The target is the chaperone NapD from Halomonadaceae: MNDNNIHISSLLVQLQPERIETISERCLAFDQAEIHATDPCGKMILVLETPGQQEILEFIDWLQSEKGVLSVSLVYHHVESAQELEQEIDAGEPASDIPTVQIMEAT

The starting binder is an antibody Fv, with its heavy chain (HC) and light chain (LC) each numbered sequentially: VH: QVQLVQSGAEVKKPGSSVKVSCKASGYTFTSYAIHWVRQAPGQGLEWIGVIFPLEGDAAYNQKFKGRATITADKSTSTAYMELSSLRSEDTAVYYCARLYRDGGVPSLGLGVWGQGTLVTVSS VL: QIQLTQSPSSLSASVGDRVTITCSASSSSGWMYWYQQKPGKAPKAWIYKTSNLLSGVPSRFSGSGSGTDYTLTISSLQPEDFATYYCQQNYGFSVTFGGGTKVEIK

Folding the sequences together gives this model.
């Protein structure tokens, strides 16, 4: 009955600097992640909104398999109901601060 | 604004090849993958594959592996899809499409589509 | 590779009817996306991340679901809603579409 939970997670990724553009392109080709920040030294912060924890783990496994990805760390993970998603809870490294009112309604 | 403009309709014989072009404008071509999707008359949507323009590598639906070749030309901001060994069941409208993102907002799905290219394979 | 099964493949309905379209995935798919397509036109993105309406989509549309089972609902069908609707997933680094549901006027 409560399979409307939303998992919000943040990943700290270290890349070889020459792979930043390629990894960014691949993260954005499919609808799992947002790129919150990058720097020229190869640090990247990704924010995921997934229906479950398994989806986070599968994304991490994929990302770790990509050439030039040196490490992937889960640095924030929060589970909330779809109703609570309208009020973003920041308990770790920044998720996206873009003022989006998420209308996460299940019928 | 963001646009994908495709080449014109084609009529082909069985056993031949077709190459459809998709010219992108209004964004940085190498920052977004381009997907290829087809639709046979009266039927549903079928994903063919995707091109990653920065490095020029592609991934394919297994159904089309060995017949489809998806490429990109960074200098012209144009993606191509070539389908070889054409059969009558390859008659379809072929689309290129890109994910839409609005600022830092998560993907809104395949929100940018080309106008479609009708490919007719007739014996 | 995830397969998506839409049901029904077609339906006839009257203006004002409540319409429900289902999409079942062969394995957990993450987010579900929905597209509206009218004859002779490219598909339009309609619902993203299972339940979010794109800008300009009327509030009579809603989406729900998780895991393997997803729905699109039109609470009160309008004349402009007669179209074909497709579910789509792009999790797992591939893209799969459902077979489509054609909504026709009765």
């Amino acid at each position: 009955m409560n399979d409307n939970n939303i998992h919000i997670s943040s990943l700290l990724v270290q890349l070889q600097p020459e792979r930043i553009e390629t990894i960014s392109e691949r993260c954005l080709a499919f609808d799992q992640a947002e790129i919150h920040a990058t720097d020229p030294c190869g640090k990247m912060i990704l924010v995921l909104e997934t229906p479950g924890q398994q989806e986070i783990l599968e994304f991490i496994d994929w990302l770790q398999s990509e050439k030039g990805v040196l490490s992937v760390s889960l640095v924030y993970h929060h589970v909330e109901s779809a109703q609570e998603l309208e009020q973003e809870i920041d308990a770790g490294e920044p998720a996206s601060d873009i003022p989006t009112v998420q209308i996460m309604e299940a019928t | 604004q963001v646009q994908l403009v495709q080449s014109g309709a084609e009529v082909k014989k069985p056993g031949s090849s077709v190459k459809v072009s998709c010219k992108a404008s209004g964004y940085t071509f190498t920052s977004y993958a381009i997907h290829w999707v087809r639709q046979a008359p009266g039927q549903g949507l079928e994903w063919i594959g995707v091109i990653f323009p920065l490095e020029g590598d592609a991934a394919y639906n297994q159904k089309f592996k060995g017949r489809a070749t998806i490429t990109a030309d960074k200098s012209t901001s144009t993606a191509y899809m070539e389908l070889s060994s054409l059969r009558s069941e390859d008659t379809a409208v072929y689309y290129c499409a890109r994910l839409y993102r609005d600022g830092g907002v998560p993907s809104l799905g395949l929100g940018v589509w080309g106008q479609g290219t009708l490919v007719t394979v007739s014996s | 590779q995830i397969q998506l099964t839409q049901s029904p493949s077609s339906l006839s309905a009257s203006v004002g009817d409540r319409v429900t379209i289902t999409c079942s995935a062969s394995s957990s798919s993450g987010w579900m996306y929905w597209y509206q397509q009218k004859p002779g036109k490219a598909p339009k993105a309609w619902i993203y991340k299972t339940s979010n309406l794109l800008s300009g989509v009327p509030s009579r549309f809603s989406g729900s679901g998780s895991g393997t089972d997803y729905t699109l609902t039109i609470s009160s069908l309008q004349p402009e809603d007669f179209a074909t609707y497709y579910c789509q997933q792009n999790y797992g680094f591939s893209v799969t579409f459902g077979g489509g549901t054609k909504v026709e006027i009765k």

Every structure and binding outcome here is a computed prediction, and none was measured in an experiment.

## Mutant 1

Is LC G30D/Y33W likely to reinforce the interaction with the target? No, it is predicted to undermine it. In the starting sequence, LC G30 only grazes target P51 and E55, while LC Y33 hydrogen-bonds to target D31. The mutant has no reliable pose. Aspartate may repel the target's glutamate, and tryptophan lacks tyrosine's hydroxyl, but neither swap can be blamed alone.

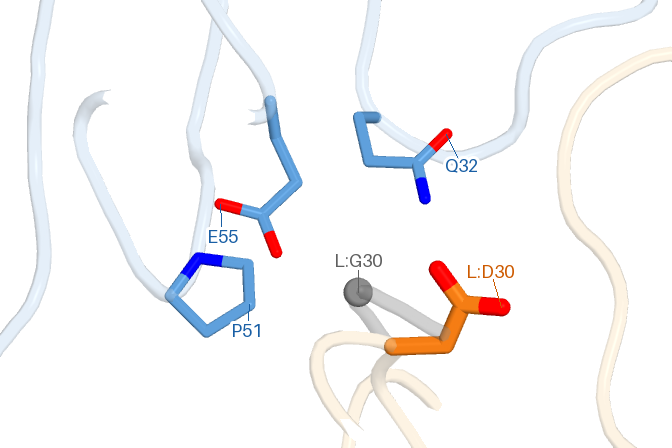
LC G30D near target Q32, P51 and E55, with the old side chain gray, the new one orange and target residues blue. In every panel, a dashed line is a polar contact in that particular model; the text counts only contacts that most of the models share.

## Mutant 2

After HC D57E, how well does the antibody bind? It is expected to bind less well than before. HC D57, in CDR-H2, forms a salt bridge with target R26. Glutamate keeps the charge and adds a methylene, yet the mutant cannot be placed with confidence, so reach may matter here as well as charge.

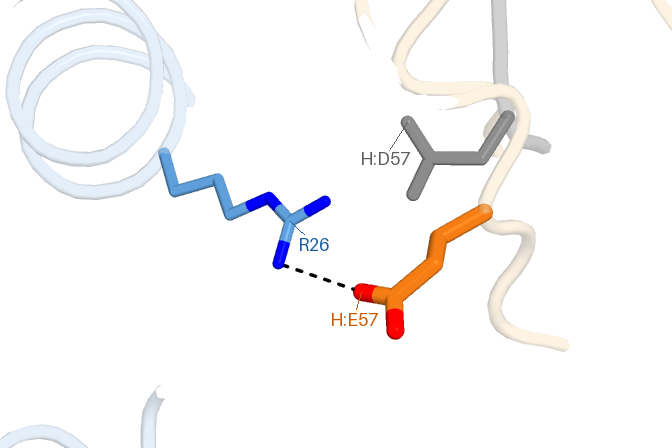
HC D57E beside target R26.

## Mutant 3

Would HC H35W/R101M count as an affinity-maturing change? No, it erodes predicted affinity. HC H35 hydrogen-bonds to the backbone of target A29 and touches target F30, while HC R101 rests on target L28. No dependable pose emerges. Tryptophan may be too bulky, or methionine may remove a useful charge beside an acidic surface.

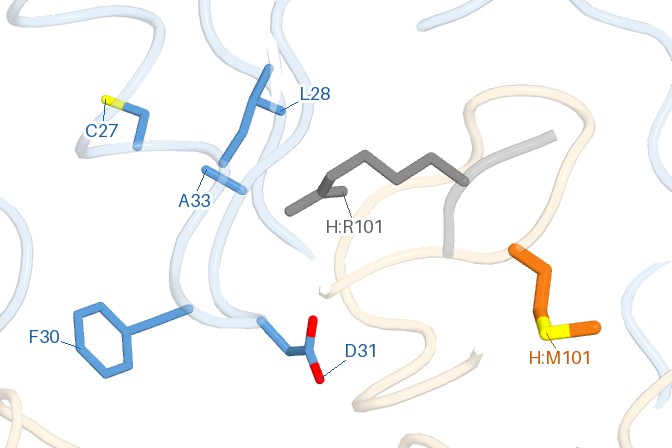
HC R101M laid onto the parent's pose, with target C27, L28, F30, D31 and A33.

## Mutant 4

Does LC F93L bind more tightly or more loosely than the parent sequence? More loosely, the prediction says, so the starting sequence is still the parent. LC F93, in CDR-L3, lies against target F30 and W62. The mutant's pose is uncertain, but leucine probably covers this aromatic patch less well than a broad, flat ring does.

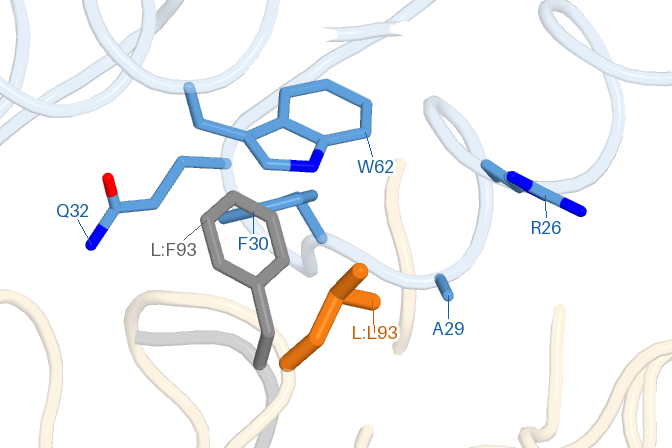
LC F93L among target R26, A29, F30, Q32 and W62.

## Mutant 5

What is the call on HC L99F: keep, cut or indifferent? Keep, because predicted binding improves greatly, and this becomes the parent sequence. At the base of CDR-H3, leucine touches only target A29, whereas phenylalanine spans target A29, F30 and D31.

Target D31 also changes partners. It loses LC Y33 but gains a salt bridge with HC R101 and hydrogen bonds with HC S107 and the HC L108 backbone. The ring may both fill space and settle the loop against the target.

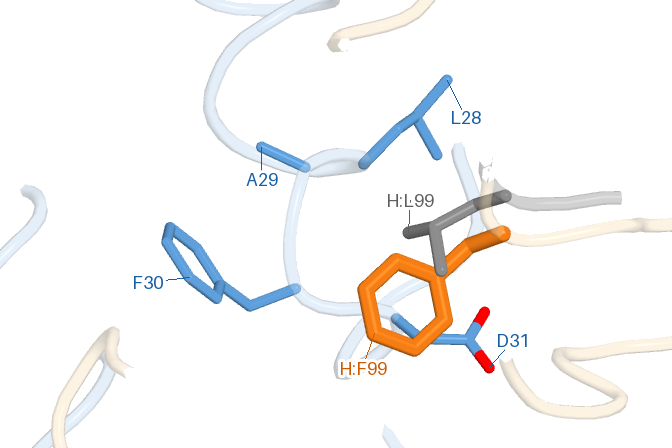
HC L99F beside target L28, A29, F30 and D31.

## Mutant 6

Is LC W31V likely to strengthen the interaction? No, it is predicted to weaken it severely. LC W31, in CDR-L1, lies across target E49, T50 and P51 and hydrogen-bonds to the backbone of that glutamate. Valine has neither the indole's breadth nor its NH donor, which may be why no convincing pose is found.

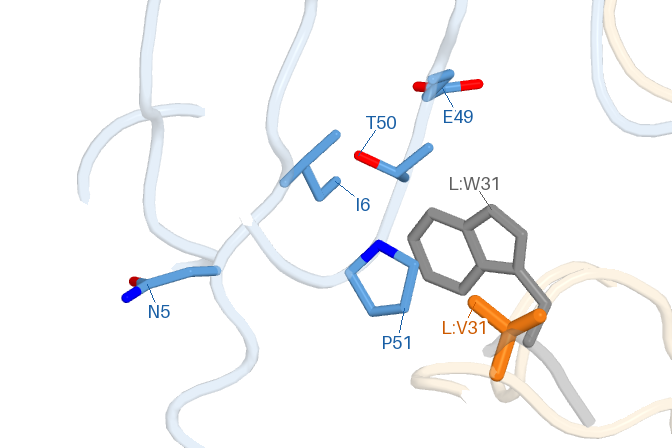
LC W31V laid onto the parent's pose, with target N5, I6, E49, T50 and P51.

## Mutant 7

How well does the antibody bind with HC S107R/LC G30P? Far less well, by prediction, and its placement is unclear. HC S107 hydrogen-bonds to the side chain and backbone of target D31, and LC G30 skims target P51 and E55. Arginine may be too long despite its complementary charge, or proline may distort CDR-L1.

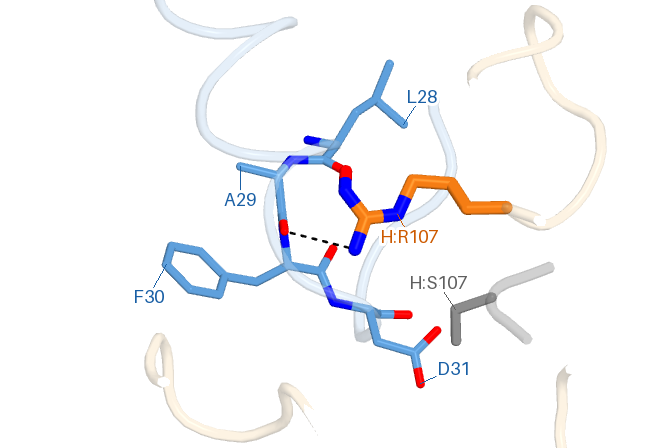
HC S107R near target L28, A29, F30 and D31.

## Mutant 8

Would HC F99W mature affinity? No, computed affinity falls sharply. Tryptophan still touches target A29 and D31 and adds a hydrogen bond to the target A29 backbone, but it loses target F30. The pose shifts, and although LC Y33 regains its bond to target D31, HC R101, S107 and L108 lose hydrogen bonds to the target. The larger ring seems to push CDR-H3 out of place.

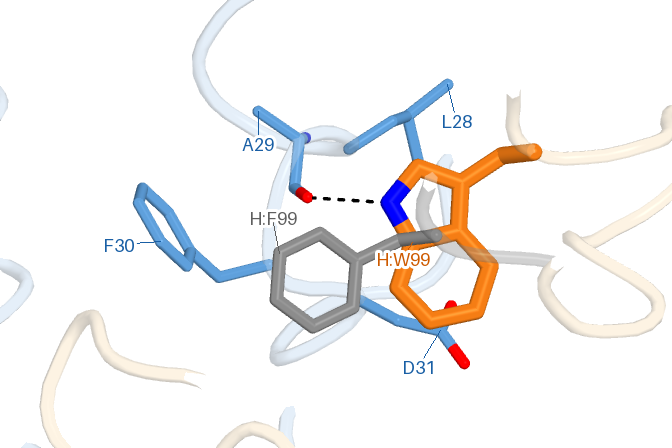
HC F99W with target L28, A29, F30 and D31.

## Mutant 9

Does HC E55D/LC W31N hold the target more tightly or more loosely than the parent sequence? Much more loosely in the prediction, with no trustworthy pose. HC E55 forms salt bridges with target R19 and R26 and a hydrogen bond with target T22, which a shorter acid may not reach. Asparagine also removes the ring covering target E49, T50 and P51. Mutant 6 suggests that this loss is costly, but the swaps are not separated here.

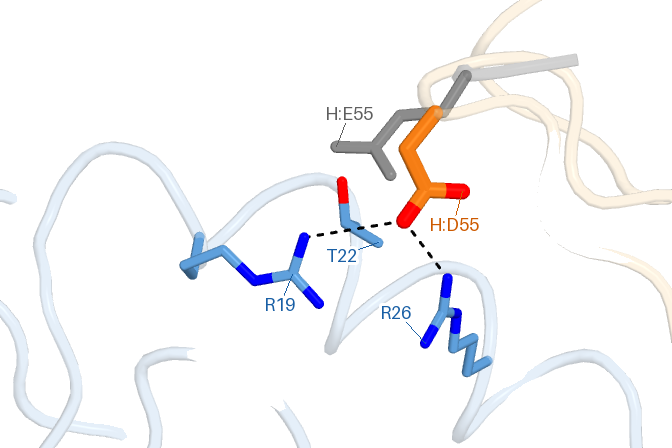
HC E55D beside target R19, T22 and R26.

## Mutant 10

Should LC S29K be kept or cut, or does it make no difference? Keep it: modelled binding improves, and it joins HC L99F in the parent sequence. Serine only brushes target E55, whereas the long, positive lysine makes a salt bridge with target E58 on the same acidic helix.

The pose moves as well. HC R101 gains hydrogen bonds to the backbone of target L28 and F30, and LC Y33 bonds to target D31 again. HC A33 lets go of target A29, and HC H35 of target A29 and F30. The gain may therefore reflect the new seating as well as the charge pair.

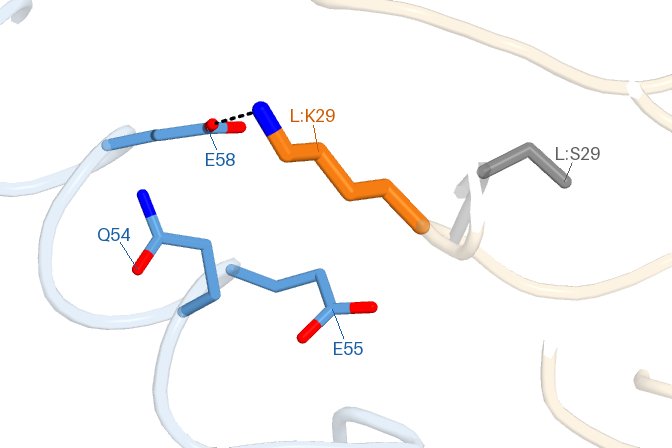
LC S29K near target Q54, E55 and E58.

## Mutant 11

Is the interaction likely to be reinforced by LC Y33K? No, it is expected to weaken. Tyrosine's hydrogen bond and packing with target D31 give way to a salt bridge. In the shifted pose, the LC K29 backbone gains a bond to target Q32, but HC F99 leaves target A29 and D31, and the HC L54 backbone loses its bond to target E25. The new contacts apparently do not repay these losses.

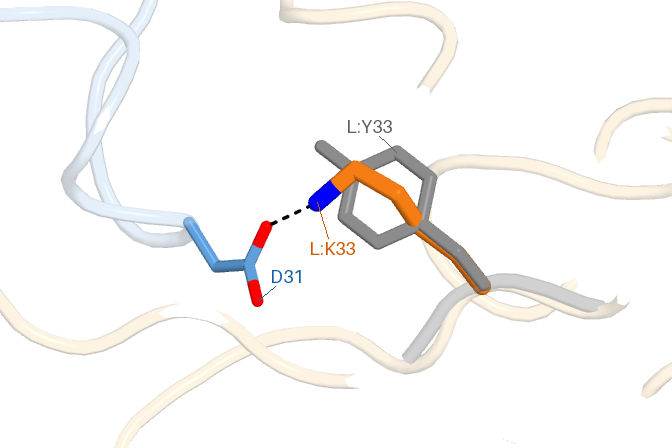
LC Y33K beside target D31, with the parent laid onto the mutant's pose.

## Mutant 12

After HC F99E, how well does the antibody bind? Much less well, according to the prediction, and no firm pose is found. Phenylalanine sits against target A29 and D31 in the parent sequence. Glutamate would put a negative charge beside that aspartate, probably trading packing for repulsion.

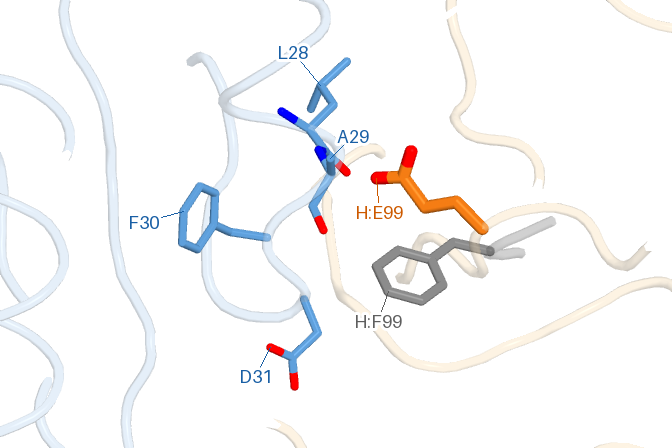
HC F99E laid onto the parent's pose, with target L28, A29, F30 and D31.

## Mutant 13

Is HC F99L an affinity-maturing swap? No, predicted affinity stays about flat, and the parent sequence keeps phenylalanine. Leucine now touches target A29 and D31 just as the ring does, and HC V105 and P106 gain contact with target E49. The ring's large advantage in mutant 5 thus seems to depend on context: in the pose adopted after LC S29K, leucine serves about equally well.

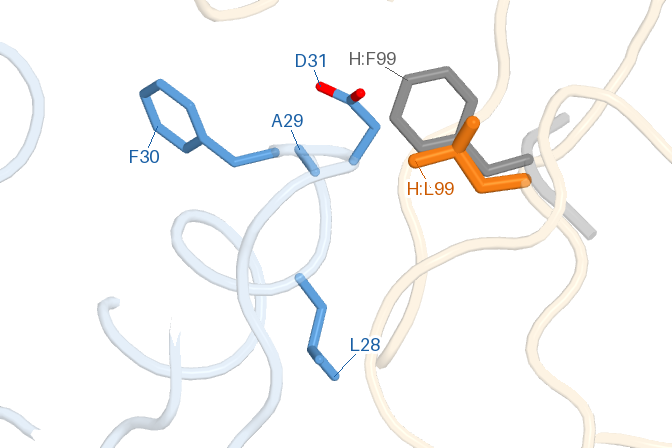
HC F99L next to target L28, A29, F30 and D31.

## Mutant 14

Does LC G92S bind more tightly or more loosely than the parent sequence? Far more loosely, as computed, and without a credible pose. LC G92 makes only glancing contact with target A29 and F30, so lost contacts do not explain the drop. There may be no room for a side chain, or CDR-L3 may need a backbone shape that favors glycine.

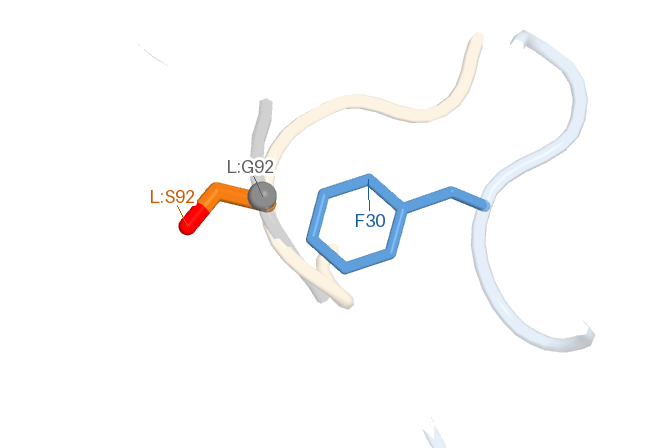
LC G92S beside target F30.

## Mutant 15

What is the call on HC S31I/LC V95A: keep, cut or indifferent? Keep, since predicted binding improves, and both swaps enter the parent sequence. HC I31 hardly reaches target E25 and L28, like the serine before it, and neither valine nor alanine at LC 95 has a steady target contact. Direct contacts do not account for the gain. The pose shifts, so either swap, or both, may act indirectly.

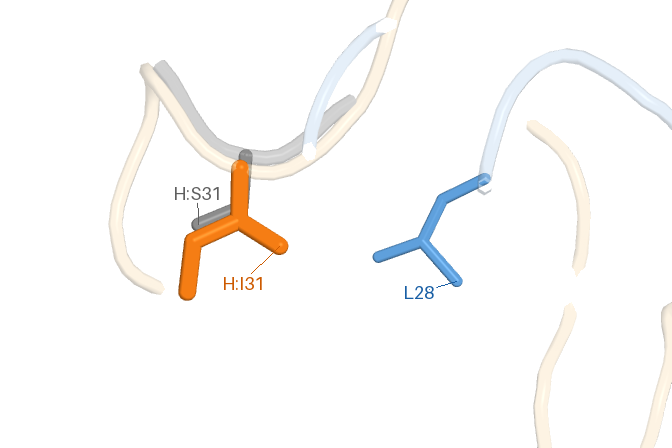
HC S31I near target L28.

## Mutant 16

Is HC R101W/S107G likely to reinforce the interaction? No, it is predicted to undermine it badly. HC R101 hydrogen-bonds to the backbone of target L28, F30 and A33, whereas tryptophan retains only the packing against target L28. Glycine at HC 107 loses a backbone hydrogen bond and most of the contact with target D31. The pose moves, and LC K29 no longer lies against target E58. Together the swaps seem to strip CDR-H3 of its polar anchors.

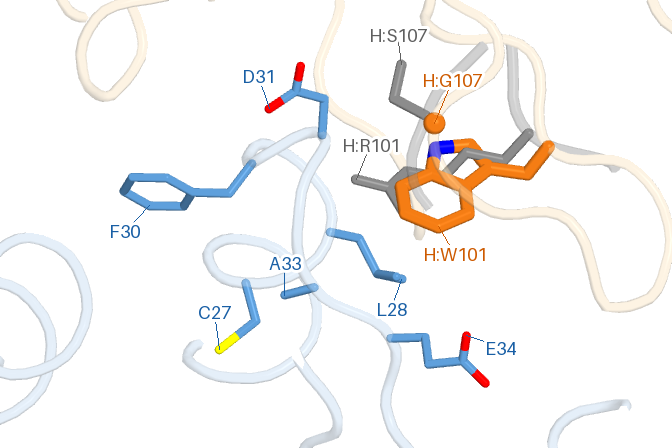
HC R101W/S107G with target C27, L28, F30, D31, A33 and E34.

## Mutant 17

How well does the antibody bind after HC L54H/P106R? It is expected to bind better than before, and both swaps are carried forward. Histidine preserves leucine's contacts with target E21 and T22 and its backbone hydrogen bond to target E25. Arginine gives up proline's contacts with target Q32 and A33, stays against target E34 and forms a salt bridge with target E49.

As the pose adjusts, HC V105 meets target E34 and H36, while HC E55 loses its salt bridge with target R26 and gains a backbone bond to target E25. The new charge pair is a plausible contributor, but neither swap is tested alone.

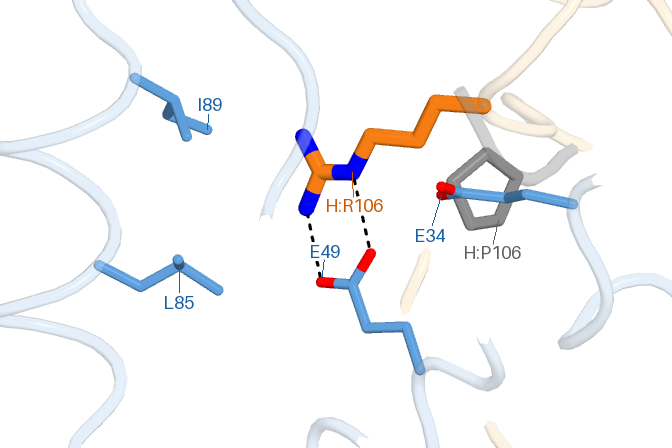
HC P106R with target E34, E49, L85 and I89, the parent laid onto the mutant's pose.

## What NapD wants from a binder

The best design overall carries HC S31I/L54H/L99F/P106R and LC S29K/V95A. It has a confidently modelled interface and is predicted to bind far better than the start.

Its sequence is: VH: QVQLVQSGAEVKKPGSSVKVSCKASGYTFTIYAIHWVRQAPGQGLEWIGVIFPHEGDAAYNQKFKGRATITADKSTSTAYMELSSLRSEDTAVYYCARFYRDGGVRSLGLGVWGQGTLVTVSS VL: QIQLTQSPSSLSASVGDRVTITCSASSSKGWMYWYQQKPGKAPKAWIYKTSNLLSGVPSRFSGSGSGTDYTLTISSLQPEDFATYYCQQNYGFSATFGGGTKVEIK

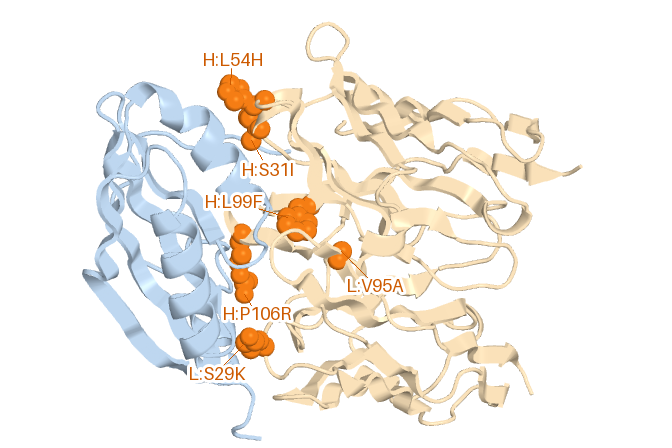
The whole final complex, with the target pale blue, the binder pale orange and side chains that differ from the start as orange spheres.

The predictions favor a close fit around the target's stretch from L28 to A33. HC 99 suits a moderately large hydrophobic side chain: phenylalanine, or leucine once LC K29 is present, but not tryptophan or glutamate. Nearby, they favor arginine at HC 101 to bond with the target backbone and serine at HC 107 against target D31, though both are tested only in paired swaps. Tyrosine at LC 33 is preferred to lysine beside target D31, and LC 93 does better with an aromatic ring against target F30 and W62, next to an unchanged LC G92.

Around this center, the predictions favor tryptophan at LC 31 over target E49 to P51, and long positive side chains facing the target's glutamates: LC K29 at target E58 and, less certainly, HC R106 at target E49. Target R26 is better served by aspartate than by glutamate at HC 57.

They argue against shrinking the LC aromatics, crowding or acidifying HC 99, adding a side chain at LC 92, and gaining a salt bridge at the expense of the packing around it.